The target is a bacterial clan AA aspartic protease.

Target sequence: MSKNGVGHFQTKGSLNGRPISVLIDTGASSTVFNFNLAREMNLPMTKLSMFGGGAGAAKLEIHQIQDARFVVGNVAPQIRALLAIDLTHVNQAGALKGLLPIDAVLGADALETHAAVIDYGSSSLYLKI

Starting binder sequence: MYFVIVKSKEEAEEIMKKFPKTRMAFRTGNVLMAMYDDDDEELLKYLKDYEIINAEDYEPVIQ

Predicted structure:
């Protein structure tokens, strides 16, 4: 698992049974999936009337994934909306730091809903069920 | 396993020096101690008056 000293680490999950790499990010307000992955999987999606992206970044379209099952470890987190955004820029930036690409970000929406406890020493995440 | 709410990061570090199997953990608004050895009676006595978060409702997400 990769550590970057700001509360990020990667773990394994699945989306409709497909293995995916998930970044745990307390700094991300929403849980998002890579749009390119969702399209490759032919997941039904609805384009939303809002945009994502960081300061100074190009506006990125946000889609909502319909009827998909997201699992991290053995837990299906409760998430109001499964969002998809193009993560190419995130993965390009991570590659410059030697990080492996990610398919999803588990954000504060899920972490707060599940009163998540993060143990950076053992690289573990605990979710209240 | 147990999670215990501690007063500060500094207190957690002091406890980790005495009990090297413990780890610092975090929840929104809290610094926690994670205890991996529930049978350590000396640790439990040390922490007997601290608030303990019930880990029975938690599921570990293993990387």
């Amino acid at each position: 698992m990769s550590k970057n000293g700001v509360g990020h680490f990667q773990t394994k999950g699945s989306l409709n049974g497909r293995p995916i790499s998930v970044l745990i990010d307390t700094g991300a307000s929403s849980t998002v999936f890579n749009f390119n992955l969702a399209r490759e999987m032919n997941l039904p999606m609805t384009k939303l009337s809002m945009f994502g992206g960081g300061a100074g970044a190009a506006k990125l379209e946000i889609h909502q994934i319909q009827d998909a099952r997201f699992v991290v470890g053995n837990v299906a987190p409760q998430i109001r909306a499964l969002l998809a955004i193009d993560l190419t820029h995130v993965n390009q930036a991570g590659a410059l730091k030697g990080l492996l690409p990610i398919d999803a970000v588990l954000g504060a929406d899920a972490l707060e809903t599940h009163a998540a406890v993060i143990d950076y020493g053992s690289s573990s995440l605990y979710l209240k069920i | 396993m147990y999670f215990v709410i501690v007063k500060s990061k500094e207190e957690a570090e002091e406890i980790m020096k005495k009990f090297p199997k413990t780890r610092m953990a975090f929840r929104t608004g809290n610094v926690l101690m994670a205890m991996y050895d529930d049978d350590d009676e000396e640790l439990l006595k040390y922490l007997k008056d601290y608030e303990i978060i019930n880990a029975e409702d938690y599921e570990p997400v293993i990387q």

All structures and binding effects described here are inferred by computation rather than measured.

The Arg27Tyr + Thr28Tyr variant is compared with the running best, initially the starting binder, and its predicted binding is about equivalent. In the binder's second strand, Tyr27 keeps the arginine's contact with target Ala115 but loses Val117. In the adjoining loop, Thr28 only grazes target Glu112, whereas Tyr28 lies against Thr26 and Glu112 and forms a backbone hydrogen bond with Ala116. The gains and the loss may offset each other, and neither mutation is kept.

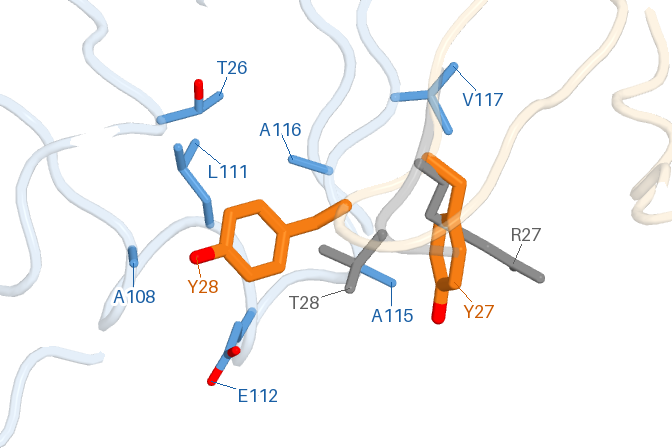
Arg27Tyr + Thr28Tyr, with old side chains in gray, new ones in orange and target residues, including Thr26, Glu112, Ala115 and Val117, in blue. Throughout, dashed lines are the polar contacts of just the one model drawn; the text counts only contacts that most of the models share.

In the Arg27Lys + Asp57Leu variant, recognition of the target is predicted to be poorer. Binder Arg27 rests on target Ala115 and Val117, while loop residue Asp57 meets target Lys128 and pairs with the Ile129 backbone. The variant cannot be placed reliably, so its contacts are unknown. Removing a negative charge beside a lysine is one plausible cost, and both mutations are dropped.

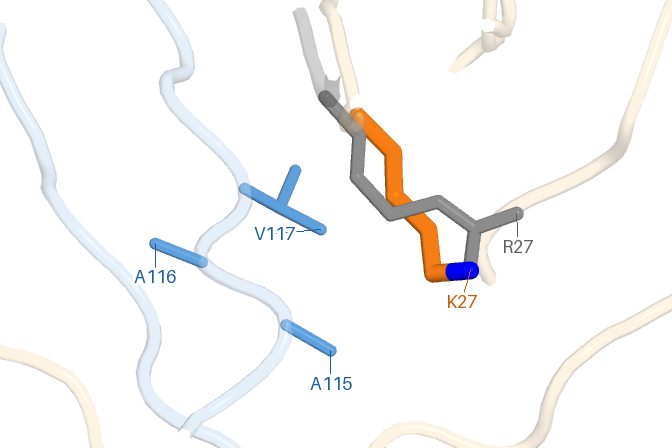
Arg27Lys beside target Ala115, Ala116 and Val117.

The Leu32Tyr + Pro60Leu variant, built from the running best, is modelled as the stronger binder. Position 32, in the binder's third strand, loses its contact with target Val117, while position 60, in the fifth, stays against Tyr126. Binder Met35 gains contacts with target Asp119 and Tyr126, and binder Val61 with Val75, although Ala25 and Gln63 part from target Asp119 and Thr11, respectively. Leucine may suit a strand better than proline, but its effect is not isolated. Both mutations are carried forward.

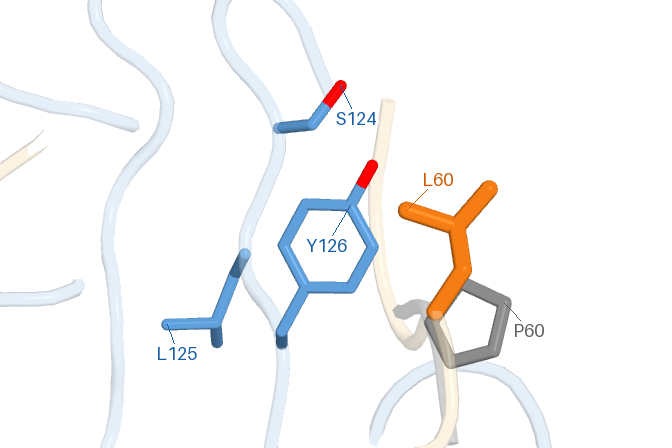
Pro60Leu beside target Ser124, Leu125 and Tyr126.

Carrying Phe26Gln + Tyr58Ala, the modelled complex appears less stable than that of the running best. Binder Phe26, in the second strand, pairs with the backbone of target Ile118 and leans on Tyr120. Binder Tyr58, in the fifth, hydrogen-bonds to the target's Ala115 backbone and sits among Val117, Tyr126, Leu127 and Lys128. No dependable arrangement emerges for the variant, which is discarded. Removing both aromatic rings probably sacrifices buried surface.

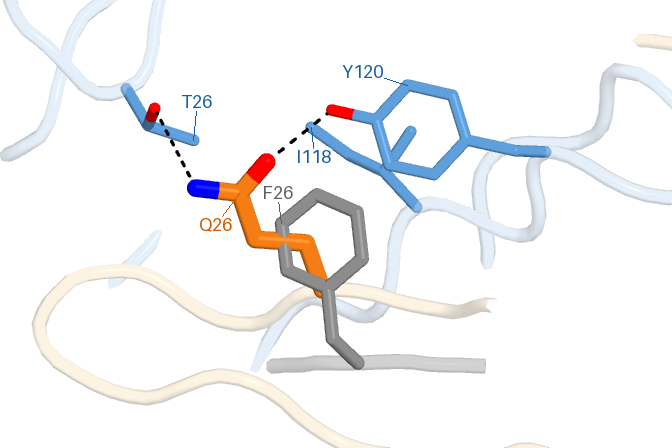
Phe26Gln with target Thr26, Ile118 and Tyr120.

Following Thr28Pro + Asp57Pro, the target is expected to be bound less well than by the running best. Both sites lie in binder loops, Thr28 against target Leu111, and Asp57 against target Lys128 with a backbone bond to Ile129. Proline restricts the backbone and lacks an amide hydrogen, so it could disturb either loop, though the variant's position is too uncertain to tell. Neither proline is retained.

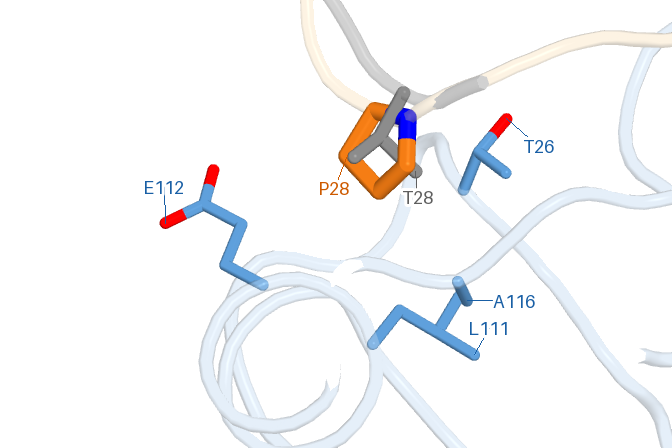
Thr28Pro near target Thr26, Leu111, Glu112 and Ala116.

The Arg23Trp + Tyr58His variant is assessed against the running best, and its predicted binding is worse. Arg23, in the binder's second strand, forms a salt bridge with target Asp119 that tryptophan cannot reproduce. Histidine is shorter than binder Tyr58 and may fail to reach the target's Ala115 backbone while covering Val117 and Tyr126. Without a trustworthy model of this complex, either explanation remains possible. The running best stands.

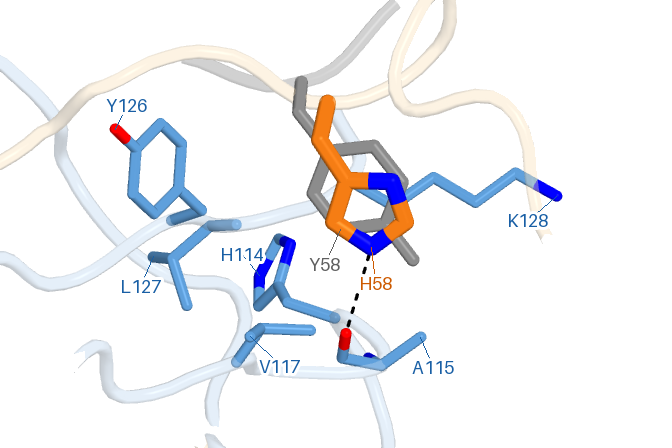
Tyr58His among target Ala115, Val117, Tyr126, Leu127 and Lys128.

In the Tyr58Lys + Val61Glu variant, computed recognition of the target is far poorer. Binder Val61, in the C-terminal loop, nestles against target Val72, Val75 and Leu127 and pairs with the Leu125 backbone. The new contacts cannot be assigned with confidence. However, both this patch and the Tyr58 site are largely nonpolar, and burying charges there would probably be costly. Both mutations are rejected.

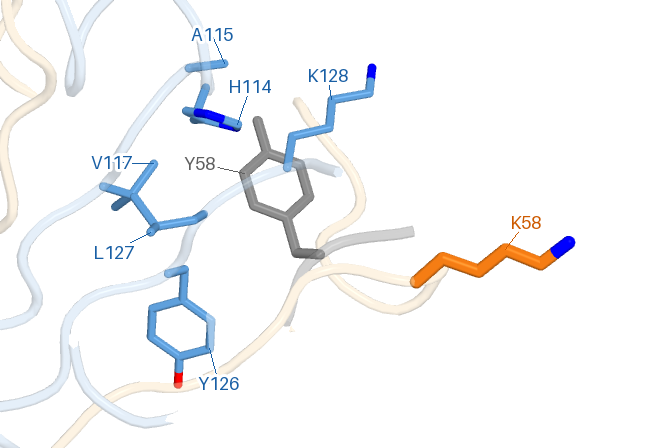
Tyr58Lys with target Ala115, Val117, Tyr126 and Lys128.

The Ala34Leu + Ile62Val variant, derived from the running best, is predicted to be the stronger binder. Position 34, in the binder's third strand, has no persistent target contact before or after. In the terminal loop, Val62 retains the isoleucine's contacts with target Thr11 and Leu125, including the backbone bond to Leu125, and exchanges Ile24 and Val72 for Phe9. Binder Arg27 loses target Val117. These changes do not clearly explain the improvement, and both mutations join the running best.

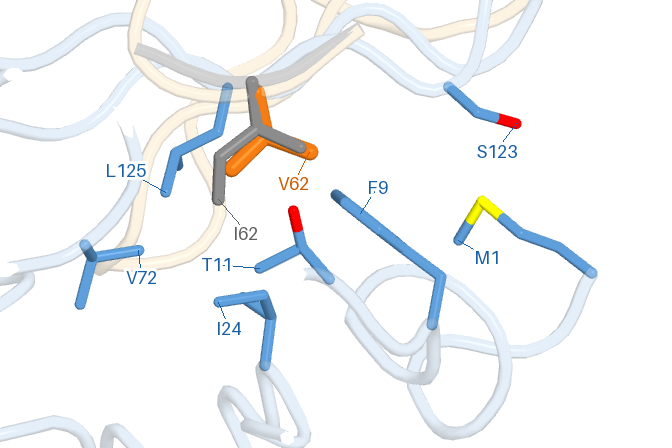
Ile62Val among target Phe9, Thr11, Ile24, Val72 and Leu125.

Carrying Lys9Ile + Gln63Asn, the computed complex appears more stable than that of the running best. Lys9, in the binder's first helix, touches target Met1, whereas Ile9 has no lasting partner. The binder's terminal Asn63, like the glutamine, only skims target Ser122, Ser123 and Ser124. The benefit may be indirect, since binder Arg27 acquires a hydrogen bond to the target's Ala115 backbone. Both mutations are kept.

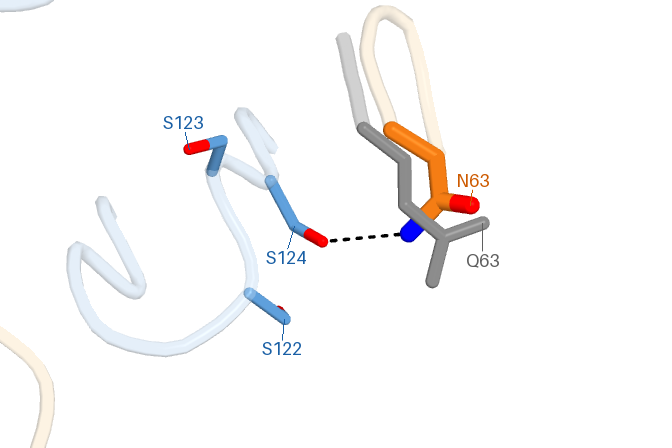
Gln63Asn beside target Ser122, Ser123 and Ser124.

Following Met33Ile + Asp38Pro, the target is expected to be bound far less well than by the running best. Met33, in the binder's third strand, reaches target Val117, but the shorter isoleucine does not, and binder loop position 38 has no stable contact in either form. Binder Ala25 gains target Asp119, while Arg27 loses its bond to target Ala115 and Thr28 its contact with target Glu112. These losses may contribute, but cannot be traced to one mutation. The pair is set aside.

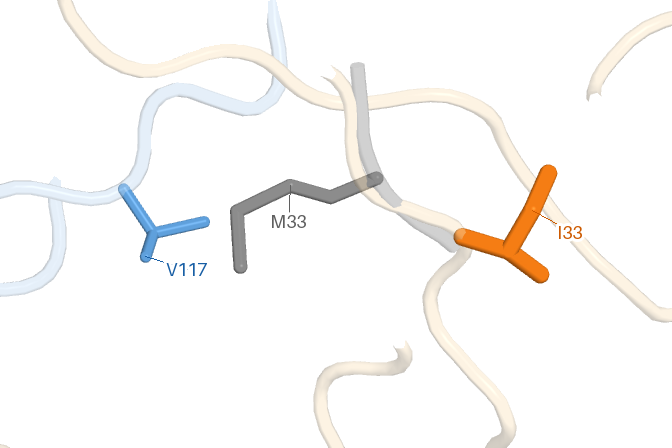
Met33Ile beside target Val117.

The Tyr32Leu + Asp38Pro variant is weighed against the running best, and its computed binding is worse. Neither binder position engages the target steadily, before or after, so the effect seems indirect. Binder Arg27 trades target Ala115, including the hydrogen bond, for Val117. Binder Thr28 leaves target Thr26 and gains a backbone bond with Ala116, and binder Ala25 meets Asp119. This mixed exchange offers no clear cause, and the variant is not kept.

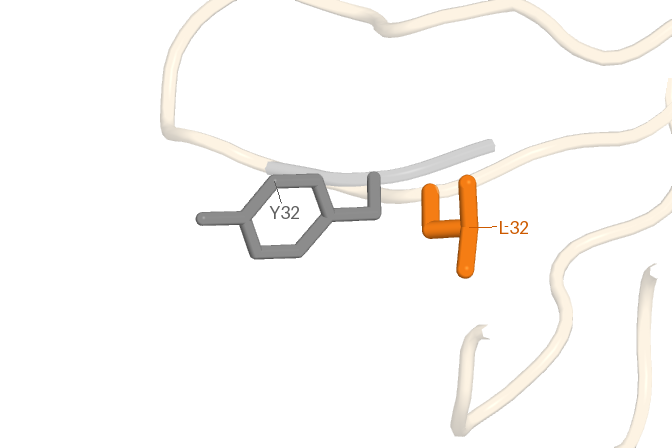
Tyr32Leu, with no target residue near enough to be drawn.

In the Leu60Met + Val61Gln variant, predicted recognition of the target is much poorer. Binder Met60 keeps target Tyr126 but loses Ser124. Binder Gln61 preserves the backbone bond with target Leu125, yet lies against Gly73 and Leu125 instead of Val72, Val75 and Leu127. Binder Asn63 gains a hydrogen bond to the target's Gln10 backbone, while Arg27 loses its bond to target Ala115. A polar amide probably suits the hydrophobic patch poorly, although Met60 may share the cost. Both mutations are dropped.

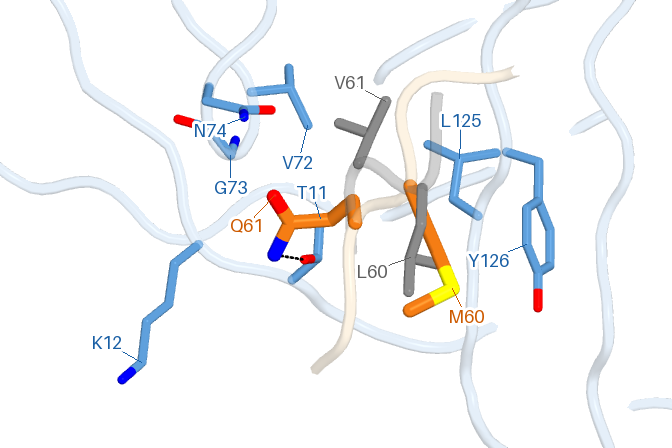
Leu60Met + Val61Gln near target Val72, Gly73, Leu125 and Tyr126.

The Tyr32Leu + Met33Ile variant, built from the running best, is computed to be the stronger binder. Contact with target Val117 passes from binder position 33 to the restored Leu32. Binder Arg23 and Ala25 settle against target Asp119, and binder Leu34 against Tyr126, while Arg27 and Thr28 release target Ala115 and Thr26, respectively. Each mutation fares worse when paired with Asp38Pro, suggesting either that they complement each other or that the proline is unfavorable in those settings. Both are carried forward.

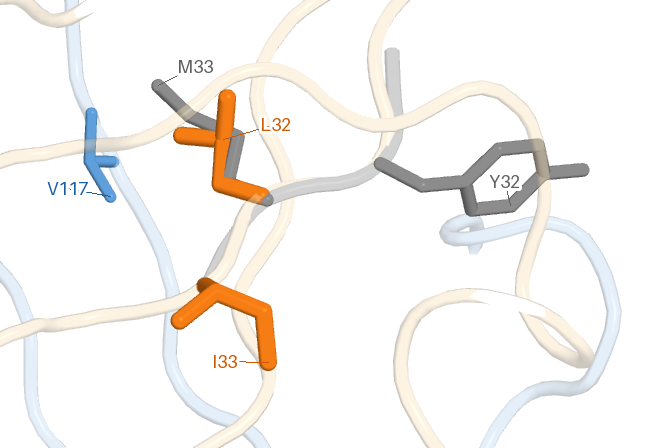
Tyr32Leu + Met33Ile beside target Val117, with the old binder superimposed on the new pose.

Carrying Tyr58Met + Asn63Tyr, the predicted complex appears far less stable than that of the running best. Binder Met58 still touches target Val117, Tyr126, Leu127 and Lys128, but loses the tyrosine's packing and hydrogen bond at Ala115. Binder Asn63, which by now hydrogen-bonds to target Thr11 and the Lys12 backbone, becomes a tyrosine that merely brushes Ser123 and Ser124. The newly gained packing of binder Arg23, Ala25 and Leu34 also disappears. Nonpolar contact apparently cannot replace these hydrogen bonds, and the variant is discarded.

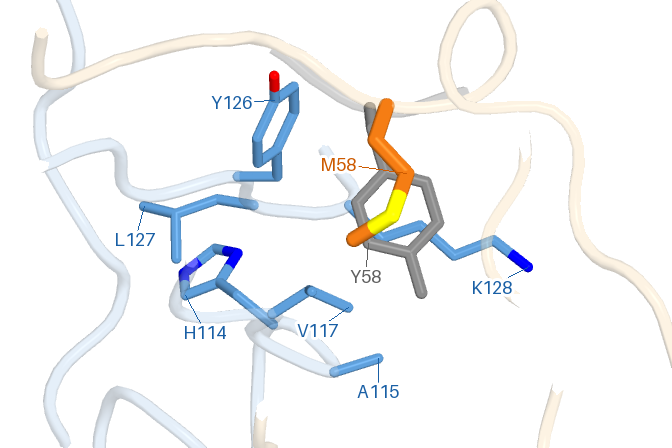
Tyr58Met among target Ala115, Val117, Tyr126, Leu127 and Lys128.

Following Glu59Gln + Val61Leu, the target is expected to be bound more weakly than by the running best. In the binder's fifth strand, Gln59 keeps the backbone bond with target Leu127 and the contact with Ile129, and adds Val75. Binder Leu61 adds target Gly73 and Val75 to the valine's partners. However, the backbones of binder Leu60 and Val62 lose their hydrogen bonds to target Asn74. The bulkier leucine may displace this segment, though the lost charge could also matter. Neither mutation is retained.

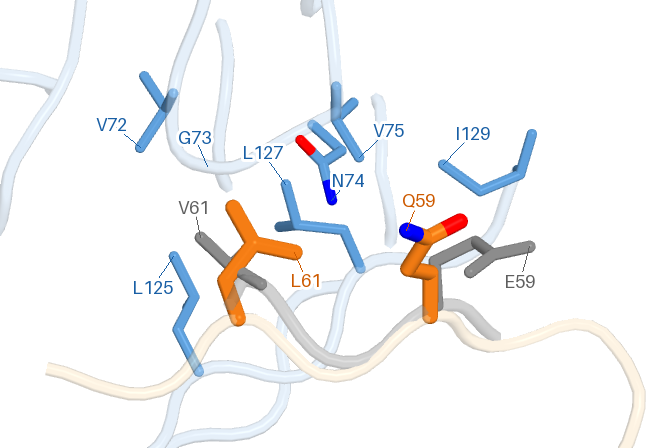
Glu59Gln + Val61Leu with target Val72, Asn74, Val75, Leu127 and Ile129.

The Arg23His + Asn63Met variant is set against the running best, and its modelled binding is far worse. Binder His23 scarcely reaches target Asp119, with which the arginine forms a salt bridge. Binder Met63 rests on target Phe9 and Ser123 in place of the asparagine's hydrogen bonds to Thr11 and Lys12. The bonds to target Asn74 vanish as well. New packing by binder Arg27 and Leu34 seems insufficient to offset these polar losses, and the running best stands.

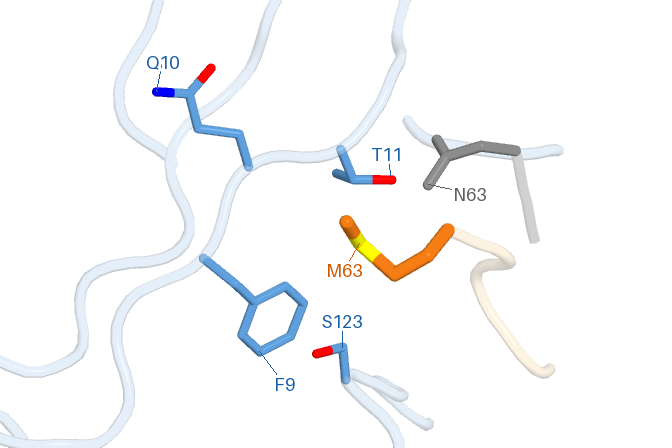
Asn63Met near target Phe9, Gln10, Thr11 and Ser123, with the old binder superimposed on the new pose.

In the Ile9Asp + Arg23His variant, recognition of the target is predicted to be much poorer. Binder Ile9 now touches target Lys3, a contact that aspartate does not maintain. Binder His23 hydrogen-bonds to target Asp119, but the salt bridge is gone. Binder Val62 shifts toward target Thr11 and Leu125, backbone bonds to Asn74 are lost, and binder Leu34 leaves Tyr126. Both His23 variants suffer greatly, which suggests a need for arginine's charge and reach, although neither isolates it. The mutations are rejected.

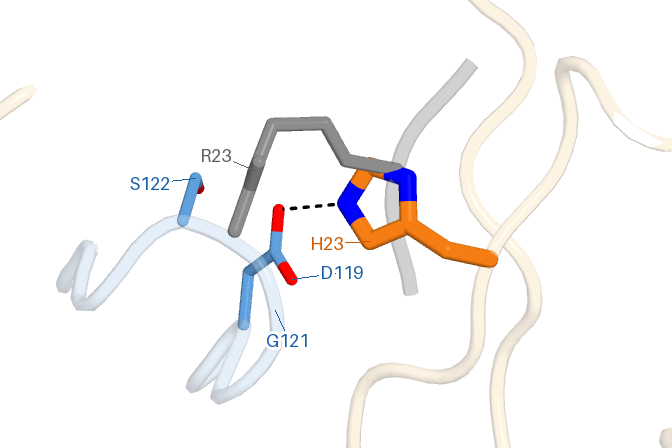
Arg23His beside target Asp119, Gly121 and Ser122.

The Thr28Gly + Asp38Pro variant, made from the running best, is modelled as the stronger binder. Binder Thr28 has no consistent contact at this stage, Gly28 only grazes target Ala116, and binder position 38 remains without a steady partner. The neighboring binder Arg27 regains target Ala115 and Val117, while binder Leu60 loses Ser124. Glycine may let the loop relax so that Arg27 settles in, but the proline's share is unknown. Both mutations are kept.

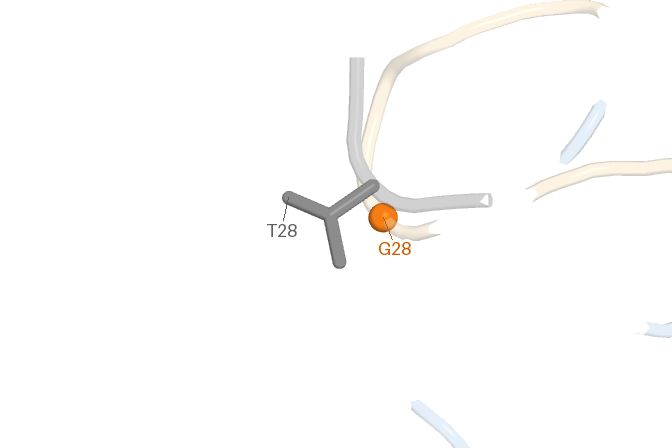
Thr28Gly, with no target residue close enough to be shown.

This variant is the overall best, and it is predicted to bind far better than the starting binder, with a confidently modelled interface. It carries Lys9Ile + Thr28Gly + Met33Ile + Ala34Leu + Asp38Pro + Pro60Leu + Ile62Val + Gln63Asn, position 32 having returned to leucine.

Final binder sequence: MYFVIVKSIEEAEEIMKKFPKTRMAFRGGNVLILMYDPDDEELLKYLKDYEIINAEDYELVVN

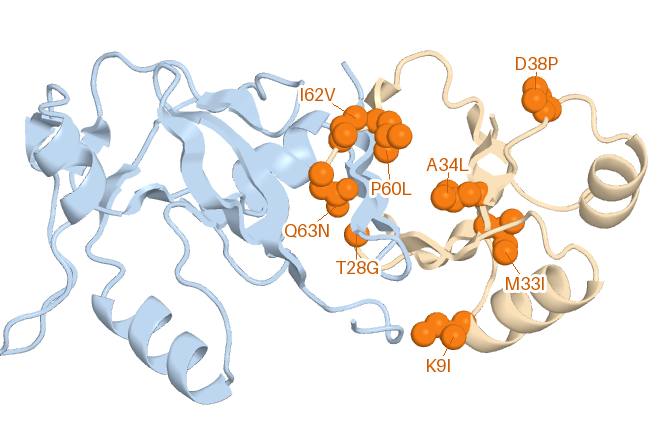
The whole final complex, with the target in pale blue, the binder in pale orange and side chains that differ from the start as orange spheres.

The predictions favor a binder that pairs its backbone with two stretches of the target: binder Phe26 with target Ile118, and binder Asp57, Glu59 and Val61 with target Ile129, Leu127 and Leu125. Backbone bonds from binder positions 60 and 62 to target Asn74 extend this framework. Around it, nonpolar binder side chains cover the target's strands and the adjoining loop, with Phe3, Leu32, Leu34 and Leu60 over target Val117 and Tyr126, and Phe26 against target Tyr120.

Because the mutations come in pairs, preferences at single positions remain inferences. The best supported are tyrosine at binder position 58, combining broad packing with a hydrogen bond to the target's Ala115 backbone, a compact hydrophobic valine at 61 for target Val72, Val75 and Leu127, and arginine at 23 for target Asp119. Aspartate at 57, facing target Lys128, and a small polar residue at 63 also appear preferred. The predictions disfavor replacing Tyr58, putting a charged, polar or larger residue at 61, giving up the Arg23 salt bridge, and placing a bulky hydrophobic residue at 63. Changes at binder positions 28, 32, 33 and 38 fare differently in different combinations, and are best judged together with their effects on neighboring contacts.